# Varying a minibinder against a bacterial N-acetyltransferase

The target was bacterial UDP-2-acetamido-3-amino-2,3-dideoxy-D-glucuronate N-acetyltransferase, or possibly one domain of it: MEDGVFCGPSMVFTNIYNPRAEIGKMDQVRPTLVKKGATLGANCTIVCGHTIGSYAFIGAGAVVTKDVPDYALMVGNPARQIGWMCTCGERLNAALQCVVCKRKYEKVNEGLCPLNT

The starting design was a 90-residue minibinder: SNEGVVFPFNLLIVFDKKGKKSEINLGENSDFPKKEAIEILKEIIKLLKKAKKGGLTVKINGPFSFETDDKKDIQELLKLMEEILEKLQQ

Predicted structure:
Amino acid sequence: MEDGVFCGPSMVFTNIYNPRAEIGKMDQVRPTLVKKGATLGANCTIVCGHTIGSYAFIGAGAVVTKDVPDYALMVGNPARQIGWMCTCGERLNAALQCVVCKRKYEKVNEGLCPLNT
Amino acid sequence: SNEGVVFPFNLLIVFDKKGKKSEINLGENSDFPKKEAIEILKEIIKLLKKAKKGGLTVKINGPFSFETDDKKDIQELLKLMEEILEKLQQ
């Protein structure tokens, strides 16, 4: 699979990293809801079926073990949020603004909502 | 970029009392856009309801295998699939 990989979906899905983990039997079959605009990086893993928020960005190789907020940038194993992503694909600054396309965002619950969009 | 569902399995099978299979085969794809995912979920729910009513065996294959003829397990599977279907149809 590593060499000559067929150009297929950019994401990899599994519900088990450690079969002796405390993950319940039914969680192993729970489908993942991927909301509008989300990007699932190549070879990312979704553990235990979680909702991937709107315009969330899951980095290549990340292992997602919990629900991902709207617009969140997630990386690593286990995945941790390291920032926020604009709909244009650029990382937001500390003021929740994209310096490239100038879109601005505000926090809503655990995620973001665009302003003036 | 539209909403969709990623299934952590490729194959769901229900065996009738005579051992005949009814199956939903997702093939190599695990991610489906919203409209297609809704139809898949409806088919899964239909088979799971049949299996619950008849106490039939349900087998799910993917990176792991899961098999049950326990009505409580089948009811829990139904709730999982119905929850996702409801979220997609909001």

The site ran from a short helical stretch of the target, carrying M26, Q28 and V29, through R30 and P31 into the strand T32 to V34, with F13 and N15 nearby. The binder's first strand paired with that target strand, the following loop lay over P31, and the binder's second helix reached from target M26 to L33. All structures and effects on binding described here came from computation, not experiment. Each step started from the parent, meaning the best design up to that point.

## 1. V6->T and F7->K

Binder V6, in the first strand, touched target F13 and shared a backbone hydrogen bond with T32, while binder F7, in the adjoining loop, rested on target P31. With V6->T and F7->K, the binder was expected to bind far less tightly, and the parent stayed. The variant could not be placed reliably. Both substitutions made hydrophobic contact points more polar, a plausible cause, though their effects could not be separated.

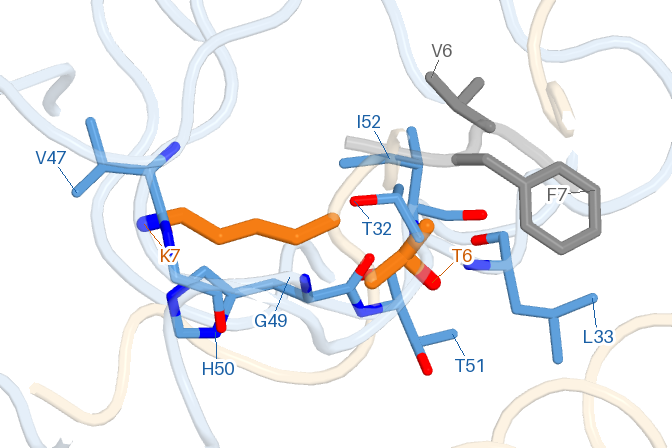
V6->T and F7->K overlaid on the parent's pose, with old side chains gray, new ones orange, and target residues, including T32, L33 and C48, blue. Each close-up shows one of several predicted models, with close polar atoms joined by dashes; the text follows the consensus of the predictions, so the two can differ.

## 2. S1->Y and F64->S

Binder S1 only grazed target K36, whereas the binder's loop residue F64 lay against target N15, I16, Q28 and V29. For the variant with S1->Y and F64->S, predicted binding was about on par with the parent's, and neither substitution was kept. Y1 reached target G4 and V5, and S64 hydrogen-bonded to target Q28. Either both changes mattered little, or a gain offset a loss.

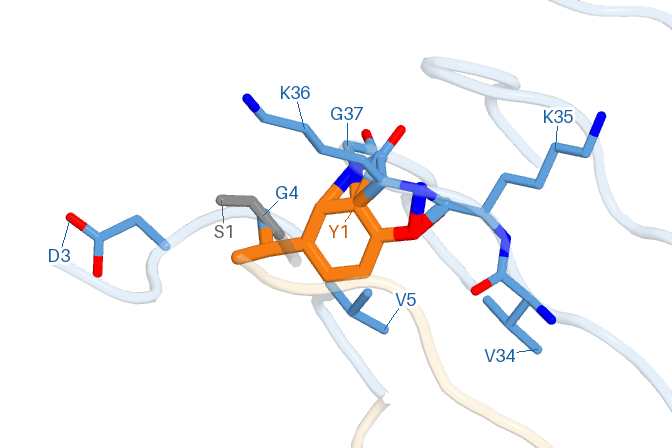
S1->Y near target G4, V5 and K36.

## 3. E76->D

E76, in the binder's second helix, leaned on target M26. Versus the parent, the E76->D variant was predicted to be much the weaker binder and was dropped. No dependable model of the complex emerged. Aspartate keeps the charge but is a methylene shorter and less suited to helices, so lost reach or helix stability may have been responsible.

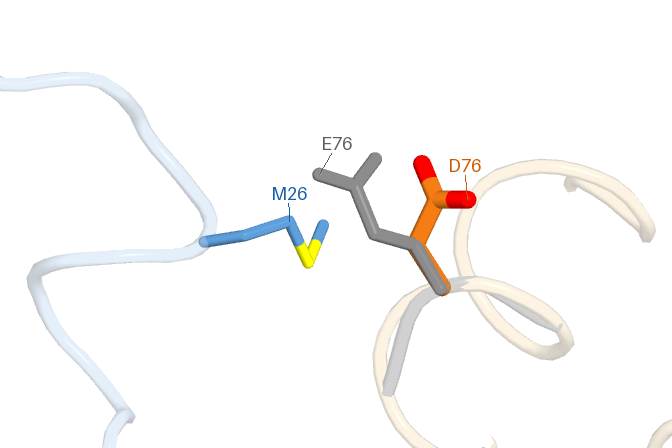
E76->D overlaid on the parent's pose, beside target M26.

## 4. D31->M

D31, in the binder's fourth strand, had no consistent contact with the target. D31->M likely made for a tighter binder, according to the prediction, and the variant became the parent. The methionine settled against target V34. A flexible, nonpolar side chain could presumably use hydrophobic surface that offered nothing to a short carboxylate.

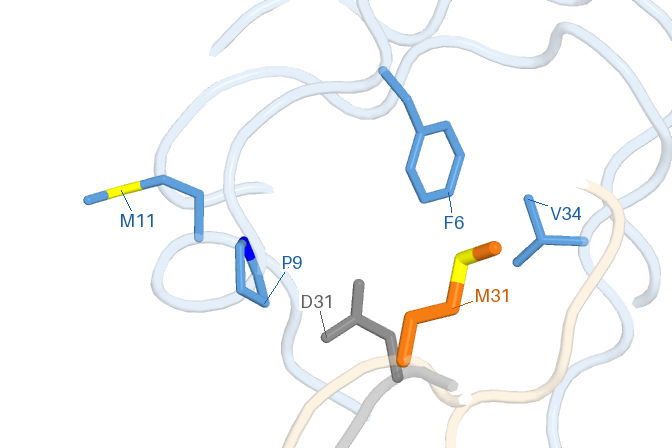
D31->M with target F6, P9, M11 and V34.

## 5. F7->Q

The ring of binder F7 lay on target P31. With F7->Q, the binder was expected to bind less tightly, so phenylalanine stayed. The variant's position on the target was uncertain. Aromatic rings stack well on proline, and a polar amide probably could not replace that interaction.

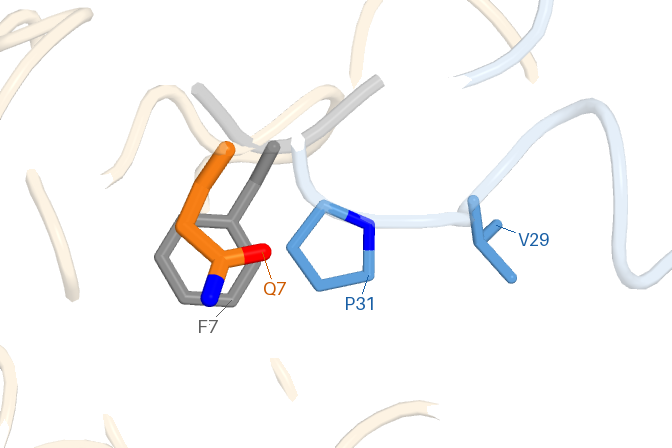
F7->Q beside target V29 and P31.

## 6. E3->D

E3, in the binder's N-terminal loop, touched target K35. For the E3->D variant, binding was predicted to be stronger than the parent's, and it was carried forward. The aspartate kept that contact, added target L33 and hydrogen-bonded to the backbone of target K36. With the charge unchanged, the gain probably came from geometry, the shorter side chain holding its carboxylate where the backbone could meet it.

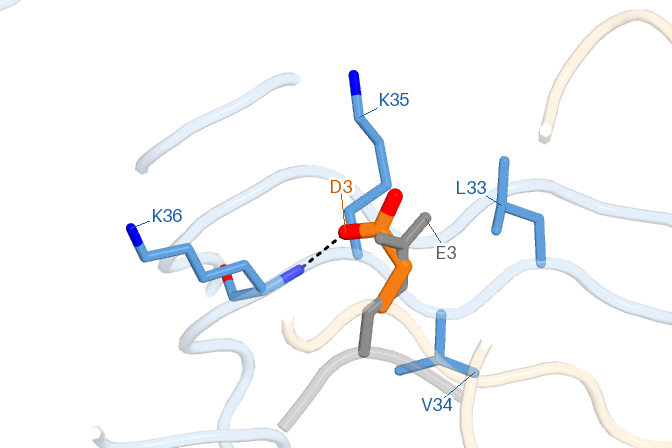
E3->D alongside target L33, V34, K35 and K36.

## 7. L80->Q

L80, on the binder's second helix, sat against target M26 and R30. Versus the parent, the L80->Q variant was computed to be the weaker binder and was set aside.

Glutamine retained both contacts and hydrogen-bonded to the backbone of target M26. Binder F9, F66 and L77 gained contact with target V29, but binder E83 lost its salt bridge to target R30. The added contacts may not have repaid the cost of taking an amide out of water.

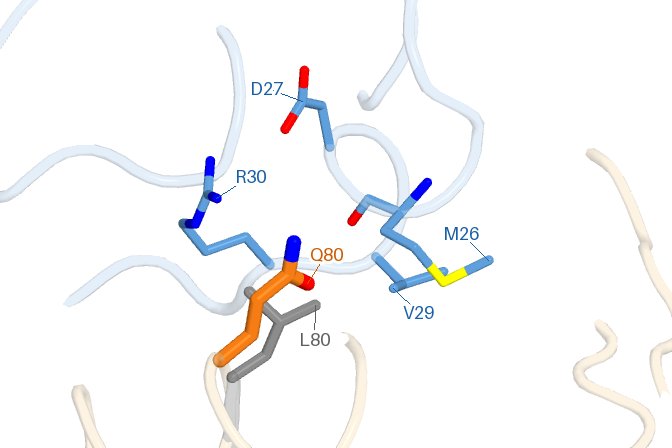
L80->Q among target M26, D27, V29 and R30.

## 8. F9->V

The binder's loop residue F9 just brushed target V29. F9->V was predicted to make a looser binder than the parent and was not kept. Valine actually made fuller contact with target V29, and binder P63 met target N15, so the contacts did not explain the result.

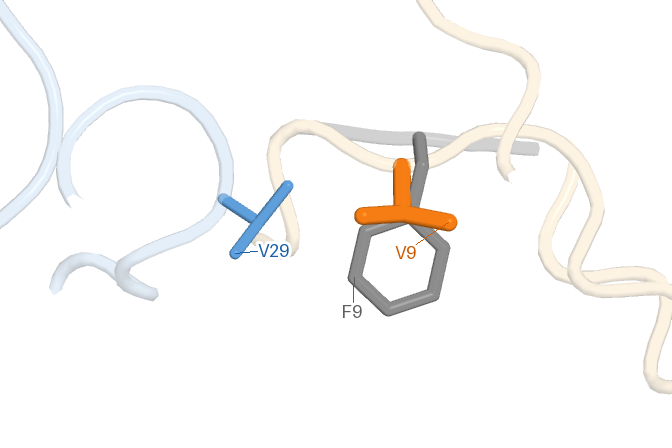
F9->V next to target V29.

## 9. L80->I and M81->F

On the binder's second helix, L80 touched target M26 and R30, and its neighbour M81 touched target P31. With L80->I and M81->F, the binder was expected to bind more tightly, and both entered the parent.

Each new side chain kept the old contacts and also reached target V29. Binder F9 engaged V29 too, and binder L88 met target L33, while binder F66 left target K25. Fuller hydrophobic enclosure of V29 was a likely reason, though neither substitution could be credited alone.

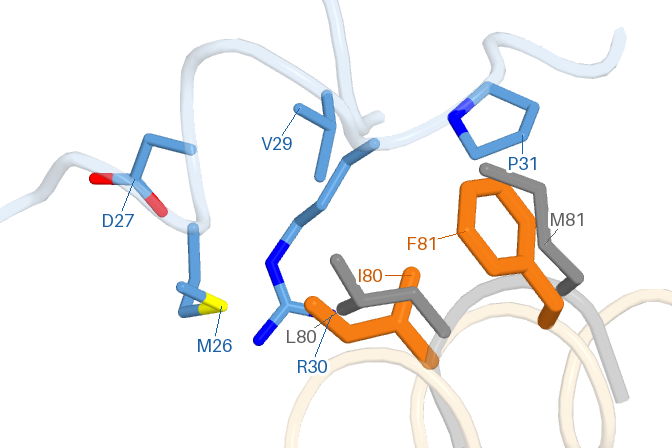
L80->I and M81->F with target M26, V29, R30 and P31.

## 10. V5->N

Binder V5, in the first strand, made only glancing contact with target P31, T32 and L33. For the V5->N variant, expected binding was far weaker than the parent's, and valine stayed. No reliable binding arrangement was found. Valine favors strand conformations much more than asparagine does, so it may have supported the backbone pairing on either side of it.

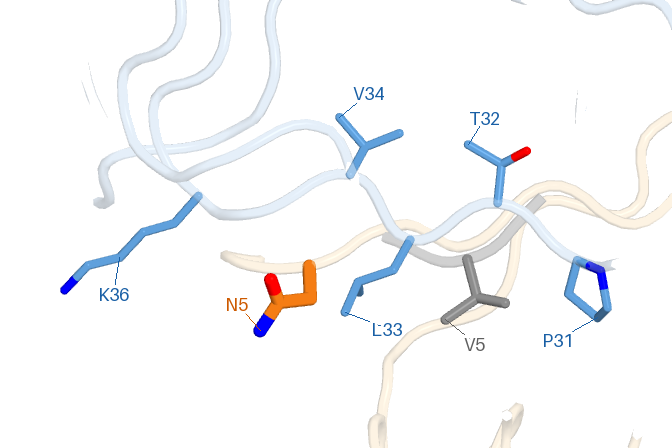
Binder V5->N overlaid on the parent's pose, near target P31, T32 and L33.

## 11. G4->F

Binder G4, also in the first strand, shared a backbone hydrogen bond with target V34. Versus the parent, the G4->F variant was predicted to be the stronger binder, and it took over as parent.

The hydrogen bond survived, and the ring lay against target V5. Binder M31 traded target F13 and V34 for C7, and binder D3 lost touch with target L33. Phenylalanine probably helped by covering nonpolar surface, and replacing a flexible glycine may also have steadied the strand.

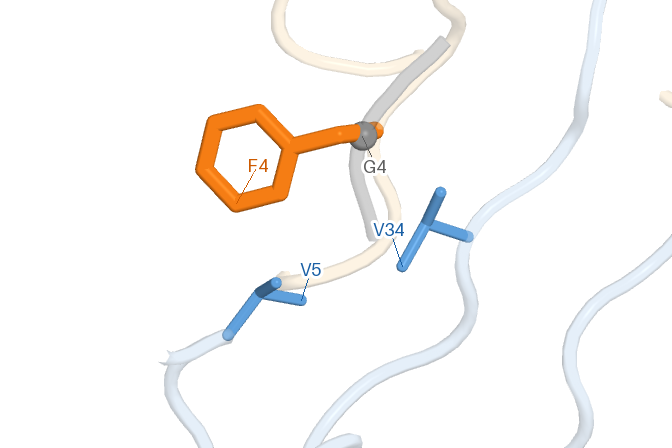
Binder G4->F beside target V5 and V34.

## 12. E76->F

Binder E76 still rested on target M26. In the prediction, E76->F likely loosened binding relative to the parent, so it was dropped. The ring also touched M26, binder D3 regained target L33, and binder E83 formed a salt bridge with target R30. Nothing in those contacts explained the decline, although glutamate's combination of length and charge may have mattered, since aspartate had also fared worse.

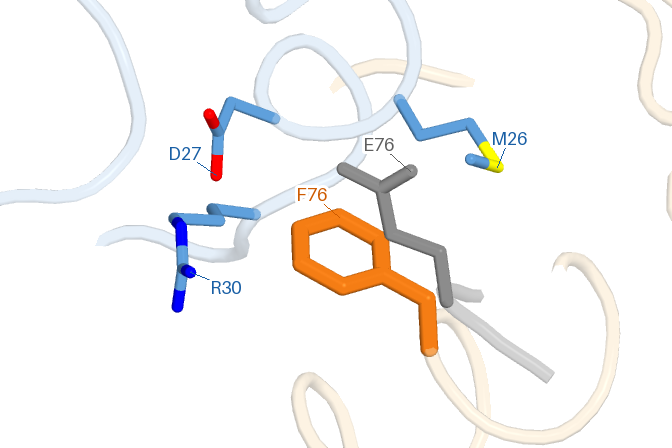
E76->F with target M26, D27 and R30.

## 13. D73->E

D73, on the binder's second helix, contacted target M26 in this parent. With D73->E, the binder was expected to bind about as tightly, and the parent was retained. Glutamate kept the contact and formed a salt bridge with target K25. Such pairs often yield little net energy because both charges are already well hydrated, which may have applied here.

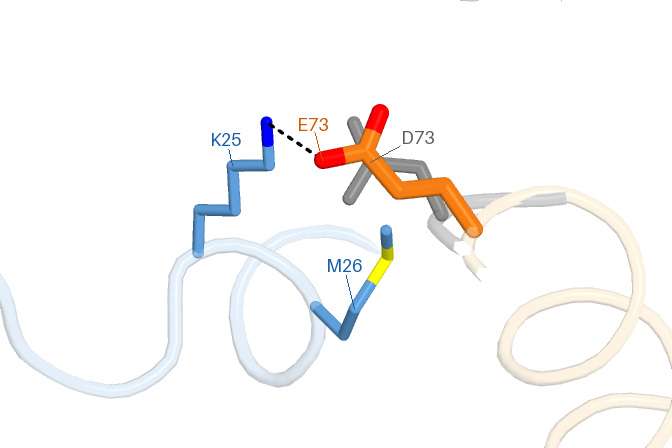
D73->E near target K25 and M26.

## 14. F7->D

Binder F7 still covered target P31. For the F7->D variant, computed binding was far weaker than the parent's, and it was discarded. As with the other replacements here, the complex could not be modelled with confidence. The larger penalty than with glutamine suggested that a charge beside the nonpolar proline compounded the loss of the ring.

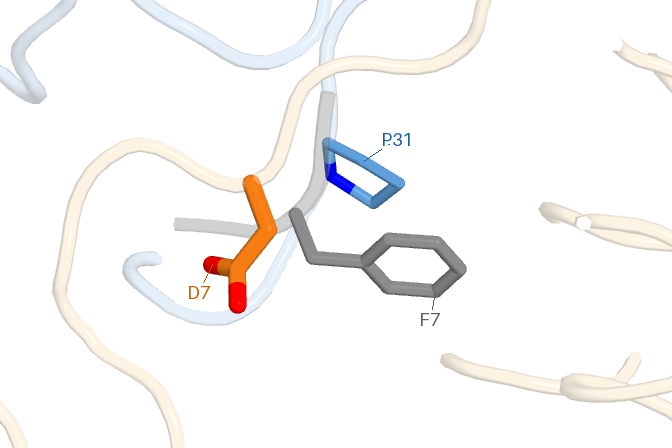
F7->D beside target P31.

## 15. I80->D

Binder I80 nestled among target M26, V29 and R30. Versus the parent, the I80->D variant was predicted to be a far weaker binder, and isoleucine stayed.

Aspartate retained only target R30, with which it formed a salt bridge. Binder F9 and F81 lost target V29, and binder M31 lost target V5. Together with the glutamine result, this suggested that polar bonds were a poor exchange for hydrophobic packing at this position.

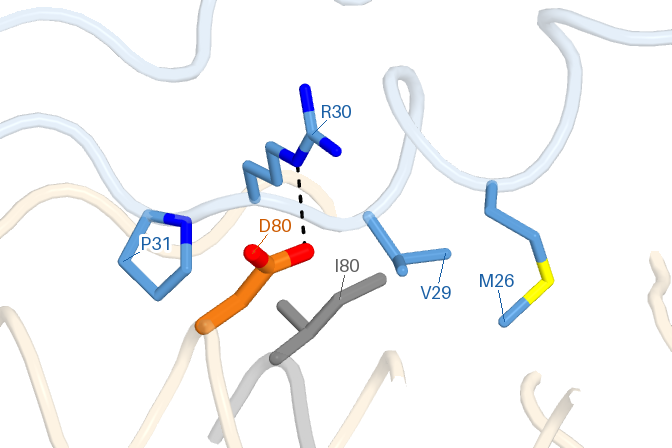
I80->D among target M26, V29, R30 and P31.

## 16. F9->V

In this parent, binder F9 was in full contact with target V29. F9->V was again predicted to make a looser binder and was left behind. Valine held on to V29, and binder N29 touched target F13 and hydrogen-bonded to its backbone, while binder F64 lost target N15. The contacts gave no common explanation for the two results; perhaps the larger ring supported the binder's own loop.

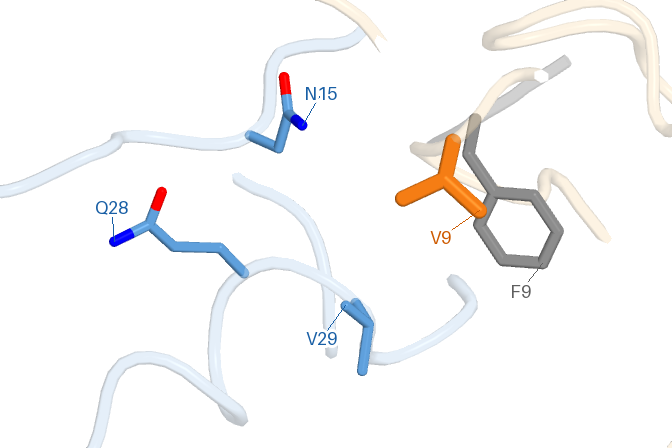
F9->V with target N15, Q28 and V29.

## 17. F64->Y

Binder F64 lay across target N15, Q28 and V29. With F64->Y, the binder was expected to bind roughly as tightly, and the parent stood. Tyrosine contacted target I16 instead, suggesting that this loop position could change partners at little cost.

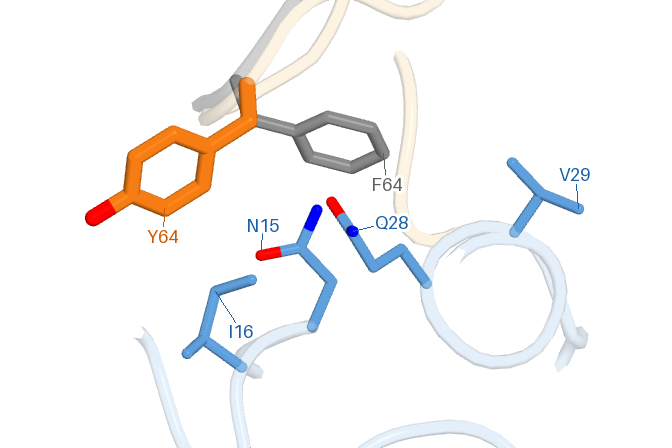
F64->Y near target N15, I16, Q28 and V29.

## 18. F81->S

F81, on the binder's second helix, spanned target V29 and P31. For the F81->S variant, predicted binding was weaker than the parent's, so phenylalanine was kept. Serine made no lasting contact with the target, although binder E83 gained a salt bridge to target R30. The small polar side chain probably left part of the hydrophobic patch uncovered.

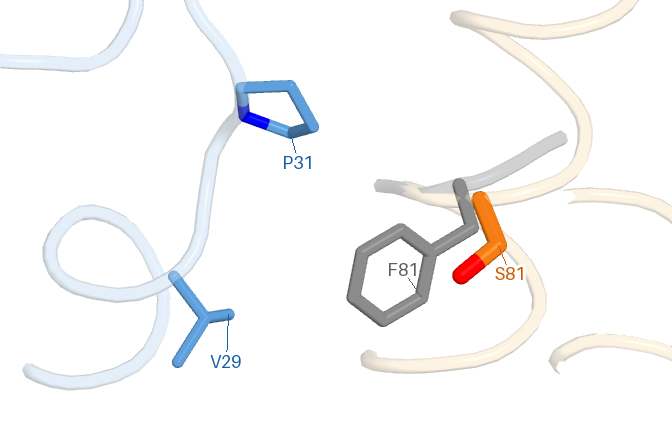
F81->S beside target V29 and P31.

## 19. F64->I and F66->L

Binder F64 touched target N15, Q28 and V29, and F66, in the binder's sixth strand, touched target M26. Versus the parent, the variant with F64->I and F66->L was modelled as about an equally good binder and was not adopted. I64 kept target N15 and Q28, L66 kept target M26, and binder E83 paired with target R30. Smaller nonpolar side chains seemed adequate here, at least in combination.

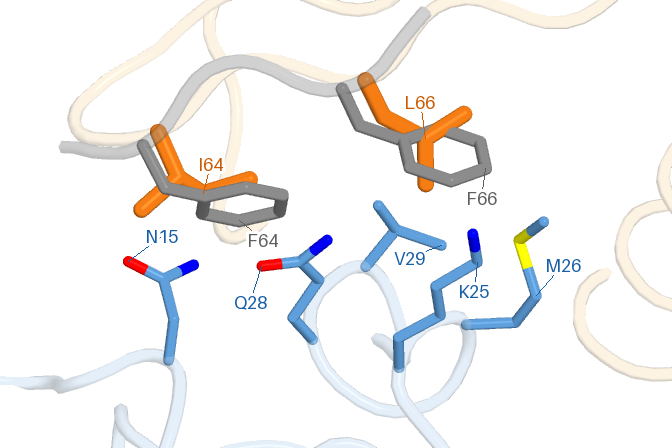
F64->I and F66->L with target N15, M26, Q28 and V29.

## The best design and what the target favors

The best design combined E3->D, G4->F, D31->M, L80->I and M81->F. Its interface was modelled with confidence, and it was predicted to bind far more tightly than the start.

Its sequence was: SNDFVVFPFNLLIVFDKKGKKSEINLGENSMFPKKEAIEILKEIIKLLKKAKKGGLTVKINGPFSFETDDKKDIQELLKIFEEILEKLQQ

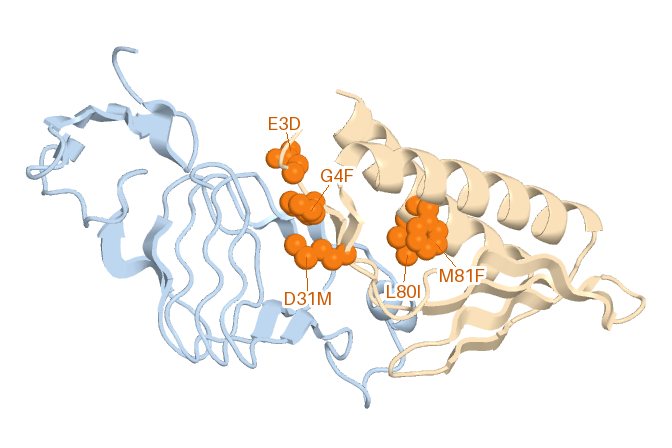
The whole final complex, with the target pale blue, the binder pale orange and the side chains that differ from the start as orange spheres.

The predictions favored a binder that paired a strand with target T32 to V34 and surrounded target M26, V29 and P31 with nonpolar side chains. Along the binder's strand, that meant backbone hydrogen bonds from F4 and V6, with a strand-forming valine between them. Nearby, a short carboxylate at binder position 3 suited the backbone of target K36, and a methionine at position 31 suited target V5 and C7.

Around target V29 and P31, the preference was for aromatic rings at binder positions 7, 9 and 81 and a branched hydrophobic residue at 80. Glutamate was the best tried at binder position 76, while 64 was tolerant. The predictions argued against polar replacements at 5, 7, 80 and 81, against shrinking 9 or 76, and against counting on a new salt bridge or hydrogen bond to make up for lost hydrophobic packing.